The target is a bacterial uracil-DNA glycosylase-like domain-containing protein.

Target sequence: MGHKYEKRGAKRLHKKPSEPEIAACRPWLEAELDLIKPSIIVCLGATAAQALMGKEARVTRIRGQFLPHEAAEYITATIHPSALLRMPEEEKRHEEYRLFVEDLRKVKEKLS

Starting binder: QRPSLARFKFFLAVNRNGDYIVYGIRLDDDGDYDIVTVDRNGRRRRRFRSAFAEAFDRIARILQ

Predicted complex (target, then binder):
Amino acid sequence: MGHKYEKRGAKRLHKKPSEPEIAACRPWLEAELDLIKPSIIVCLGATAAQALMGKEARVTRIRGQFLPHEAAEYITATIHPSALLRMPEEEKRHEEYRLFVEDLRKVKEKLS
Amino acid sequence: QRPSLARFKFFLAVNRNGDYIVYGIRLDDDGDYDIVTVDRNGRRRRRFRSAFAEAFDRIARILQ
């Protein structure tokens, strides 16, 4: 019995580029992604990062880096923007906002 | 109803022209999502609104 390809949960490492790891996408989302043809995907928050990059993914390690991925030329991660809205300490919130902006500026620069 | 934030995983997908979408997928259900699409001029298309409209507006300003 040849179970070599089934060890990986049937997703297969040979999956075509038109089949992103974001399973369960609705036709609307697939149509939007087909129109945009993204070069970079940014996971917003740890849970999103773990969904696409594995449960060991950590935003603090990934942010500022651009890694290869099947769903786009690059994938990266940053904090979930709602985390900024919930921070009670103004000084900490301003610093995290600055870092969040810097993460997105690097994305914009990577696209050029 | 308004879904809990913990139920959605949000992503920003952007291309080299600066076009982008912000979308959320509810991974525990495999089917529900919330899409906010924005063109390179920062104009929001009305598909679905997330509970994080303010945060997505901030993303749009940064990417302009």
């Amino acid at each position: 019995m040849g179970h070599k390809y089934e060890k990986r949960g049937a997703k297969r490492l040979h999956k075509k580029p038109s089949e992103p790891e974001i399973a369960a996408c609705r036709p609307w989302l697939e149509a939007e992604l087909d129109l945009i043809k993204p070069s970079i995907i940014v996971c917003l928050g740890a849970t999103a990062a773990q969904a696409l990059m594995g449960k060991e993914a950590r935003v603090t390690r990934i942010r500022g880096q651009f890694l290869p991925h099947e769903a786009a030329e690059y994938i990266t991660a940053t904090i979930h923007p709602s985390a900024l809205l919930r921070m009670p300490e103004e000084e900490k919130r301003h610093e995290e906002y600055r870092l969040f902006v810097e993460d997105l500026r690097k994305v914009k620069e990577k696209l050029s | 109803q308004r879904p809990s934030l913990a139920r959605f995983k949000f992503f920003l997908a952007v291309n080299r022209n600066g076009d982008y979408i912000v979308y959320g997928i509810r991974l525990d259900d495999d089917g529900d999502y919330d899409i906010v699409t924005v063109d390179r001029n920062g104009r929001r298309r009305r598909r679905f609104r997330s509970a994080f409209a303010e945060a997505f507006d901030r993303i749009a300003r940064i990417l302009q």

Nothing here is measured: every structure and every effect on binding is a model's prediction.

## Variant 1

Problem: The binder's Ala13, on its first strand, rests against target Pro38. For predicted binding, is Ala13→Arg an improvement or a regression over the starting binder, our working design?

Solution: A large regression. No reliable bound structure emerges, perhaps because a long, charged side chain cannot fit where a methyl group sits.

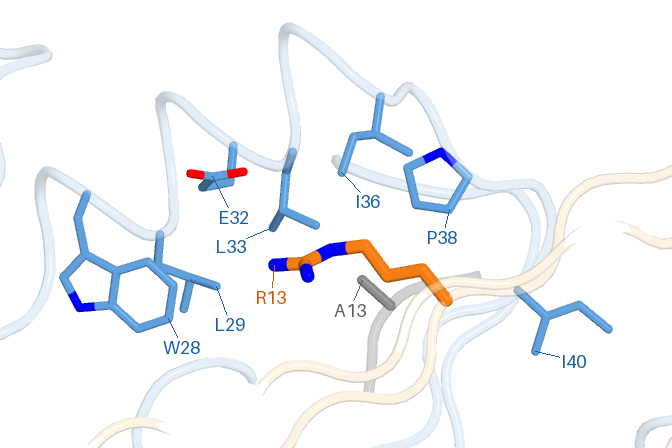
Ala13→Arg near target Ile36 and Pro38, with the old side chain gray, the new one orange and target residues blue. Each close-up shows one of several predicted models, with close polar atoms joined by dashes; the text counts only contacts that most of the models share.

## Variant 2

Problem: The binder's Lys9, on the same strand, lies against target Thr47 and Ala48. Does Lys9→Gln disrupt association?

Solution: Yes, association is predicted to suffer, and the binder's placement becomes uncertain. Lysine's reach or charge may matter.

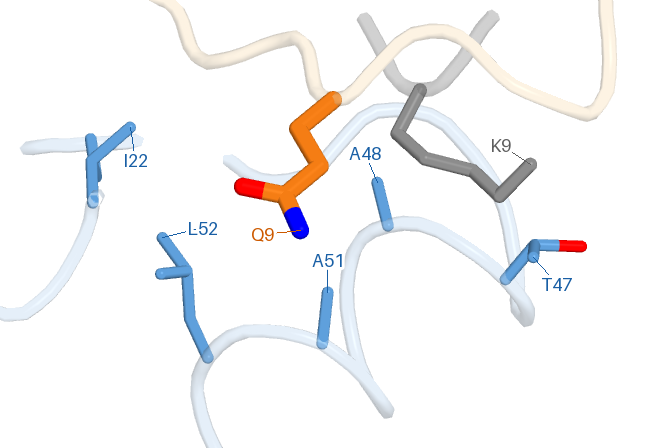
Lys9→Gln, overlaid on the earlier pose, near target Thr47 and Ala48.

## Variant 3

Problem: The binder's Phe10 makes a backbone hydrogen bond with target Leu44 and touches both it and His80. Would Phe10→Leu be expected to raise or lower binding?

Solution: Raise it, most likely. Leucine keeps these contacts and adds target Pro81, suggesting that it fits this spot better than a flat ring. This becomes the working design.

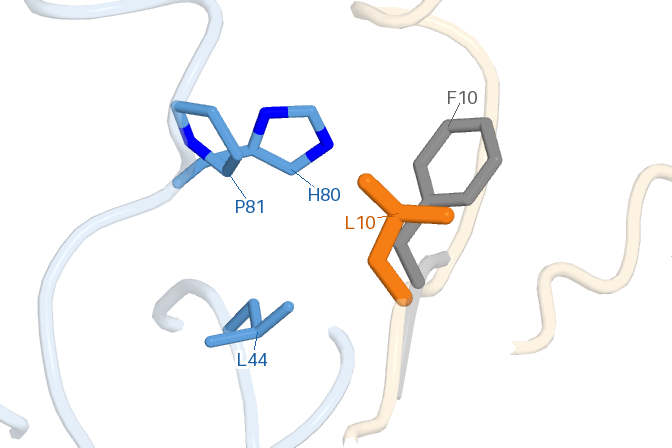
Phe10→Leu with target Leu44, His80 and Pro81.

## Variant 4

Problem: The binder's Val14 pairs its backbone with target Ser39 and Ile40 and nestles against Ile40 and Leu111. Its second-strand Asp19 grazes target Ile36. Is Val14→Trp + Asp19→Ile an improvement or a regression?

Solution: A large predicted regression, with no dependable pose. Tryptophan may crowd the paired strands, though either swap could be responsible.

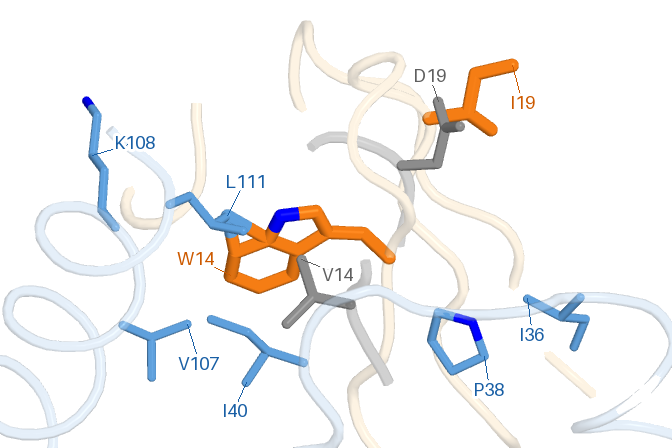
Val14→Trp + Asp19→Ile near target Ile36, Ile40 and Leu111.

## Variant 5

Problem: The binder's loop residue Ala6 brushes target His80, Ser82 and Arg86, while its Phe11 sits against target Ile41, Cys43, Ala48 and Leu52. Does Ala6→Val + Phe11→Tyr disrupt association?

Solution: No, predicted association is essentially unaffected. Valine stays peripheral, and tyrosine keeps the ring's contacts while hydrogen-bonding to the backbone of target Ala48. That bond may merely repay the cost of stripping water from the hydroxyl. Neither swap is kept.

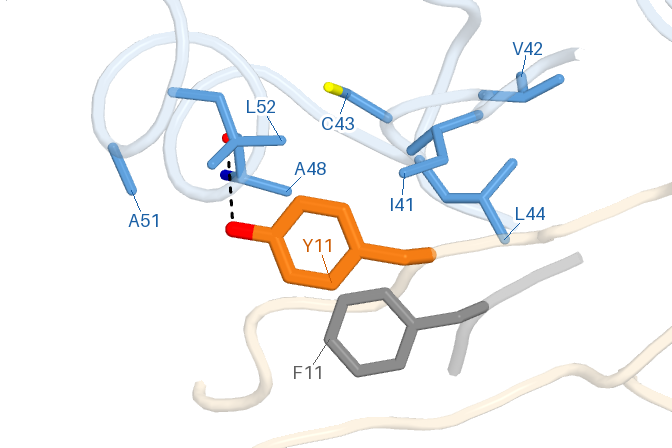
Phe11→Tyr with target Ile41, Cys43, Ala48 and Leu52.

## Variant 6

Problem: The binder's helical Ile62 touches target Phe100, Val101 and Leu104, and its Lys9 touches target Thr47 and Ala48. Would Lys9→Gln + Ile62→Thr raise or lower predicted binding?

Solution: Lower it, most likely. Glutamine retains only target Thr47, and threonine meets target Leu104 and Arg105. A polar group may suit this greasy patch poorly, but Lys9→Gln is already unfavorable alone.

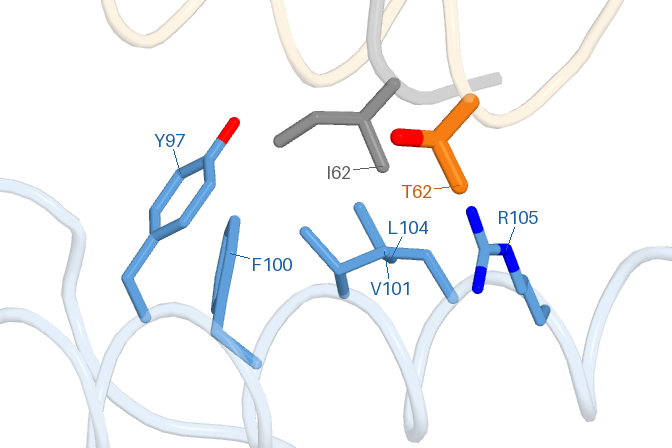
Ile62→Thr near target Phe100, Val101, Leu104 and Arg105.

## Variant 7

Problem: The binder's Leu12 meets target Val42 through both backbone hydrogen bonding and side-chain contact. Its loop residue Arg45 skims target Glu32. Is Leu12→Ser + Arg45→Asp an improvement or a regression?

Solution: A large predicted regression, leaving no credible complex. Serine probably gives up hydrophobic contact, and aspartate may repel target Glu32; the two effects cannot be separated.

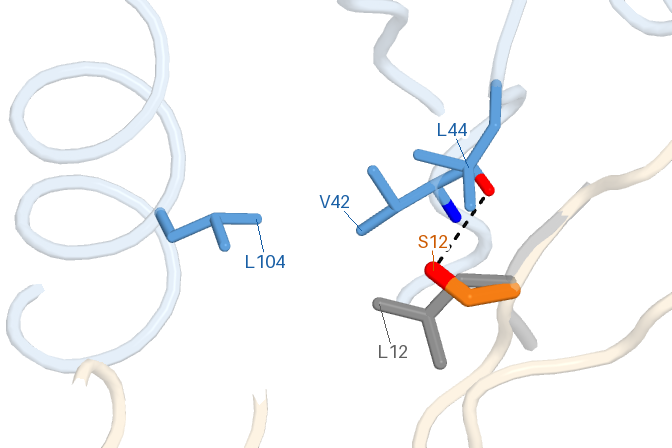
Leu12→Ser near target Val42, Leu44 and Leu104.

## Variant 8

Problem: The binder's Tyr23, on the second strand, leans on target Leu29. Does Tyr23→Lys disrupt association?

Solution: Yes, in the model it does. Lysine still touches target Leu29 and forms a salt bridge with Glu32, but the binder shifts, and its Asn15 loses a hydrogen bond to target Ile36. An exposed ion pair seems a poor trade for the ring.

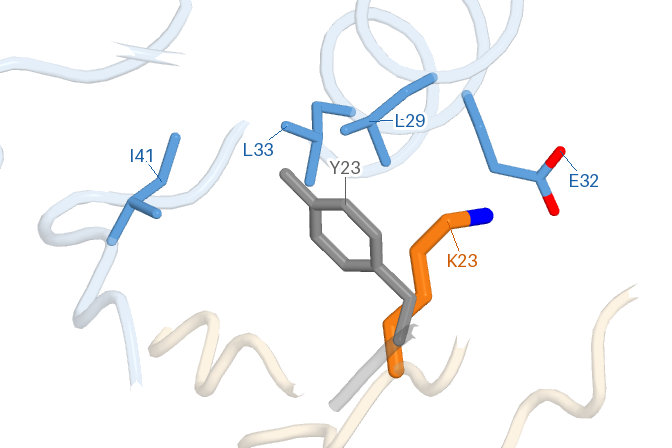
Tyr23→Lys with target Leu29 and Glu32.

## Variant 9

Problem: The binder's loop residue Arg16 touches target Ser39, forms a salt bridge with Glu73 and hydrogen-bonds to the Leu111 backbone. Would Arg16→Asp be expected to raise or lower binding?

Solution: Lower it sharply, with no trustworthy pose remaining. Reversing the charge probably turns attraction to target Glu73 into repulsion.

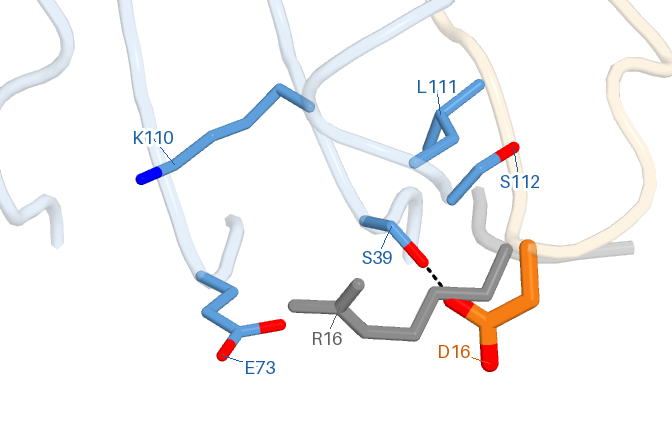
Arg16→Asp near target Ser39, Glu73 and Leu111.

## Variant 10

Problem: The binder's Leu10 contacts target Leu44, His80 and Pro81, while its loop residue Arg46 has no lasting partner. Is Leu10→Pro + Arg46→Ile an improvement or a regression?

Solution: Neither; it is predicted to perform on par. In a shifted pose, proline keeps the backbone bond to target Leu44 and trades Pro81 for Ala48, while isoleucine finds no steady contact. Position 10 seems to accept compact nonpolar residues. The working design stays.

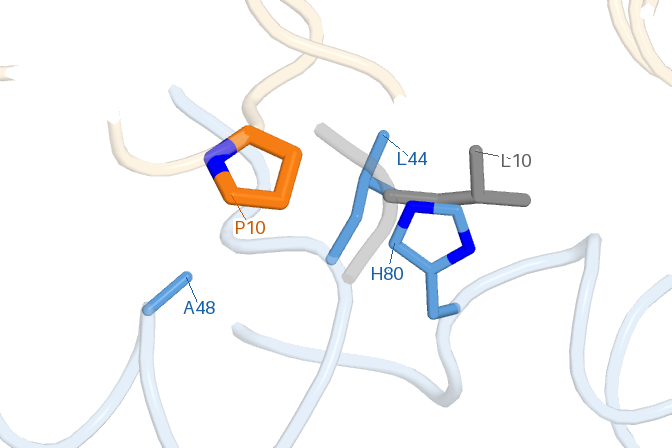
Leu10→Pro with target Leu44, Ala48 and His80, the old binder overlaid on the new pose.

## Variant 11

Problem: The binder's Leu12 sits on target Val42, and its second-strand Leu27 touches target Glu21. Does Leu12→Phe + Leu27→Tyr disrupt association?

Solution: Yes, predicted association weakens. Phenylalanine keeps its hold on target Val42, but tyrosine makes no stable contact, and the binder's Val14 stops packing against target Ile40. Extra bulk may unsettle the strand, though neither swap is tested alone.

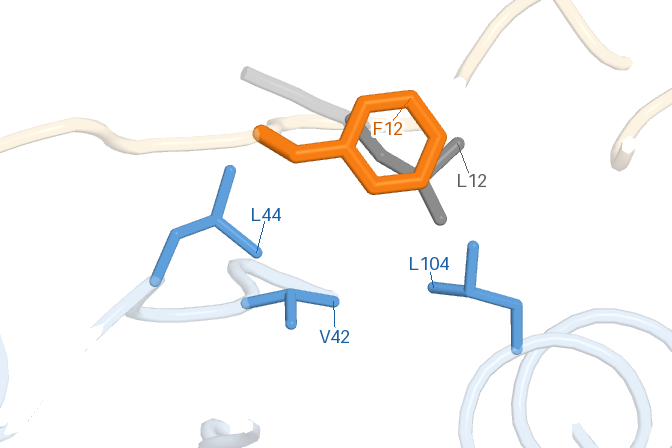
Leu12→Phe near target Val42, Leu44 and Leu104.

## Variant 12

Problem: The binder's Phe11 covers target Ile41, Cys43, Ala48 and Leu52, and its Ile62 meets target Phe100, Val101 and Leu104. Would Phe11→Val + Ile62→Tyr raise or lower predicted binding?

Solution: Lower it greatly, and the model cannot place the binder reliably. Valine may leave a cavity, tyrosine may crowd the target's helix, or both.

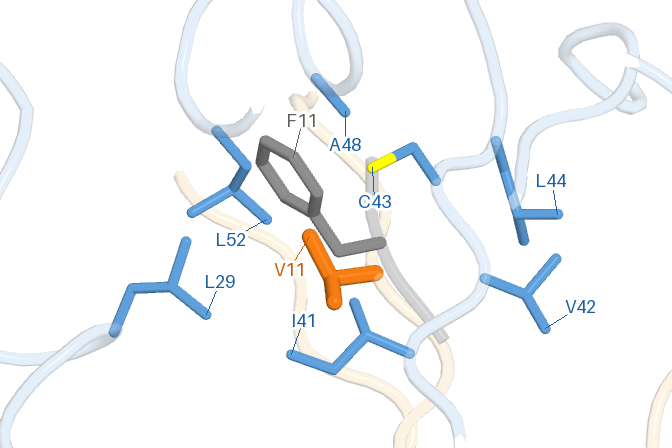
Phe11→Val near target Ile41, Cys43, Ala48 and Leu52.

## Variant 13

Problem: The binder's loop residue Phe8 makes a backbone hydrogen bond to target His80, and its helical Ala55 has no consistent contact. Is Phe8→Tyr + Ala55→Phe an improvement or a regression?

Solution: A large predicted improvement. Tyrosine keeps the backbone bond, and phenylalanine reaches target Leu44, Pro81 and Phe100. The binder's Lys9 also gains a salt bridge with target Glu19. Filling a hydrophobic gap is a plausible explanation, though the swaps come together. Both enter the working design.

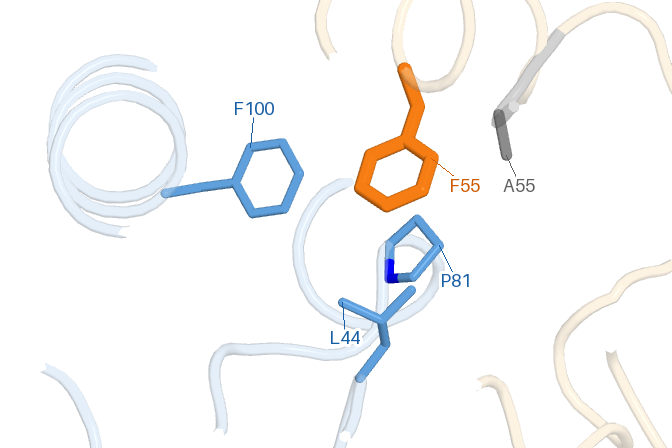
Ala55→Phe with target Leu44, Pro81 and Phe100, the old binder overlaid on the new pose.

## Variant 14

Problem: The binder's Ala13 rests on target Pro38, and its helical Glu54 only grazes target Tyr97. Does Ala13→Arg + Glu54→Arg disrupt association?

Solution: Yes, severely in the prediction, with no convincing pose. Arginine at 13 does similar damage alone, so this says little about position 54.

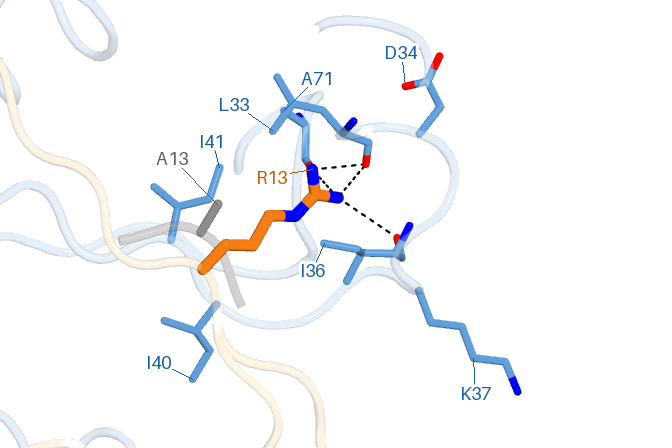
Ala13→Arg near target Leu33, Ile36 and Ile40.

## Variant 15

Problem: The binder's third-strand Asp39 has no regular partner, and its Ile62 now touches target Val101, Leu104 and Arg105. Would Asp39→Ile + Ile62→Val be expected to raise or lower binding?

Solution: Raise it substantially. Valine lets go of target Val101 but adds a backbone hydrogen bond to Lys108. Ile39 makes no steady contact, yet nearby binder residues Thr37 and Arg40 gain a hydrogen bond and a salt bridge, respectively, with target Glu32. Removing a negative charge may free them, or valine may seat the helix better. Both swaps are kept.

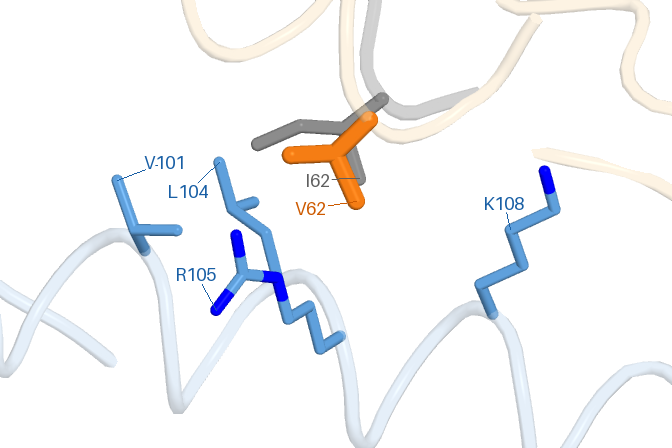
Ile62→Val with target Val101, Leu104, Arg105 and Lys108.

## Variant 16

Problem: The binder's Glu54 now lies against target Tyr97. Is Glu54→Ala an improvement or a regression?

Solution: Neither; predicted binding is about level. Alanine hardly reaches target Tyr97, so that contact probably contributes little. The glutamate stays.

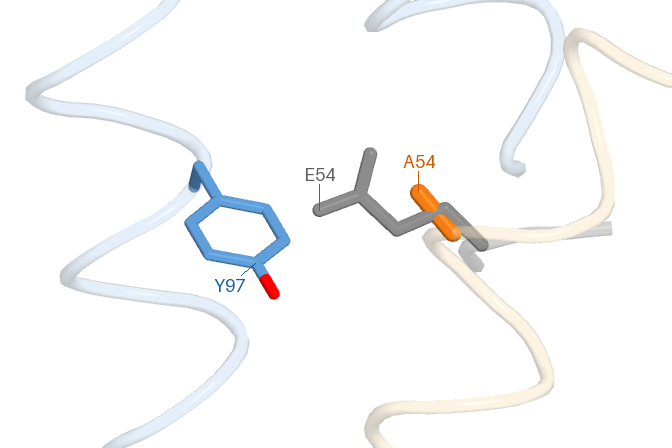
Glu54→Ala beside target Tyr97.

## The final design

The best design is variant 15, carrying Phe8→Tyr + Phe10→Leu + Asp39→Ile + Ala55→Phe + Ile62→Val. It has a confidently modelled interface and is predicted to bind far better than the starting binder.

Final binder: QRPSLARYKLFLAVNRNGDYIVYGIRLDDDGDYDIVTVIRNGRRRRRFRSAFAEFFDRIARVLQ

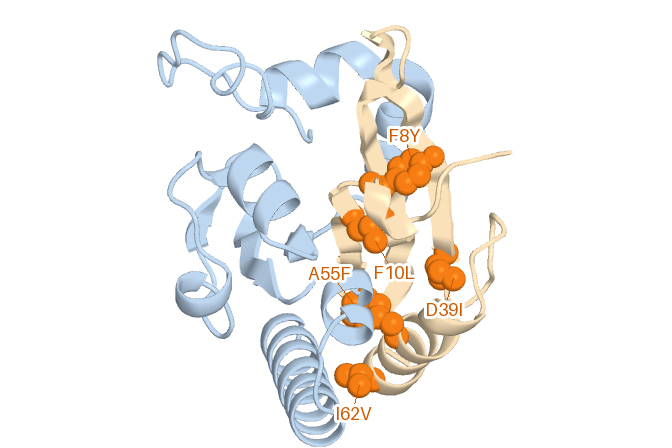
The final complex, with the target pale blue, the binder pale orange and side chains that differ from the start as orange spheres.

## What this target wants

The predictions favor a binder strand paired with the target's backbone from Ser39 to Leu44. Along it, they favor lysine at binder position 9, leucine over phenylalanine at 10, an aromatic ring at 11, leucine at 12, alanine at 13 and valine at 14. The binder's Arg16 supplies a positive charge for target Glu73, and its Tyr23 covers target Leu29.

On the binder's helix, they favor a large hydrophobic residue at 55, against target Leu44, Pro81 and Phe100, and a compact one at 62, against target Leu104. Those preferences, like the ones at 11, 12 and 14 and for isoleucine at 39, rest on paired swaps.

Single swaps argue against glutamine at 9, arginine at 13, aspartate at 16 and lysine at 23. A new hydrogen bond or salt bridge does not by itself ensure better predicted binding, so preserve the strand pairing and the hydrophobic fit around it first.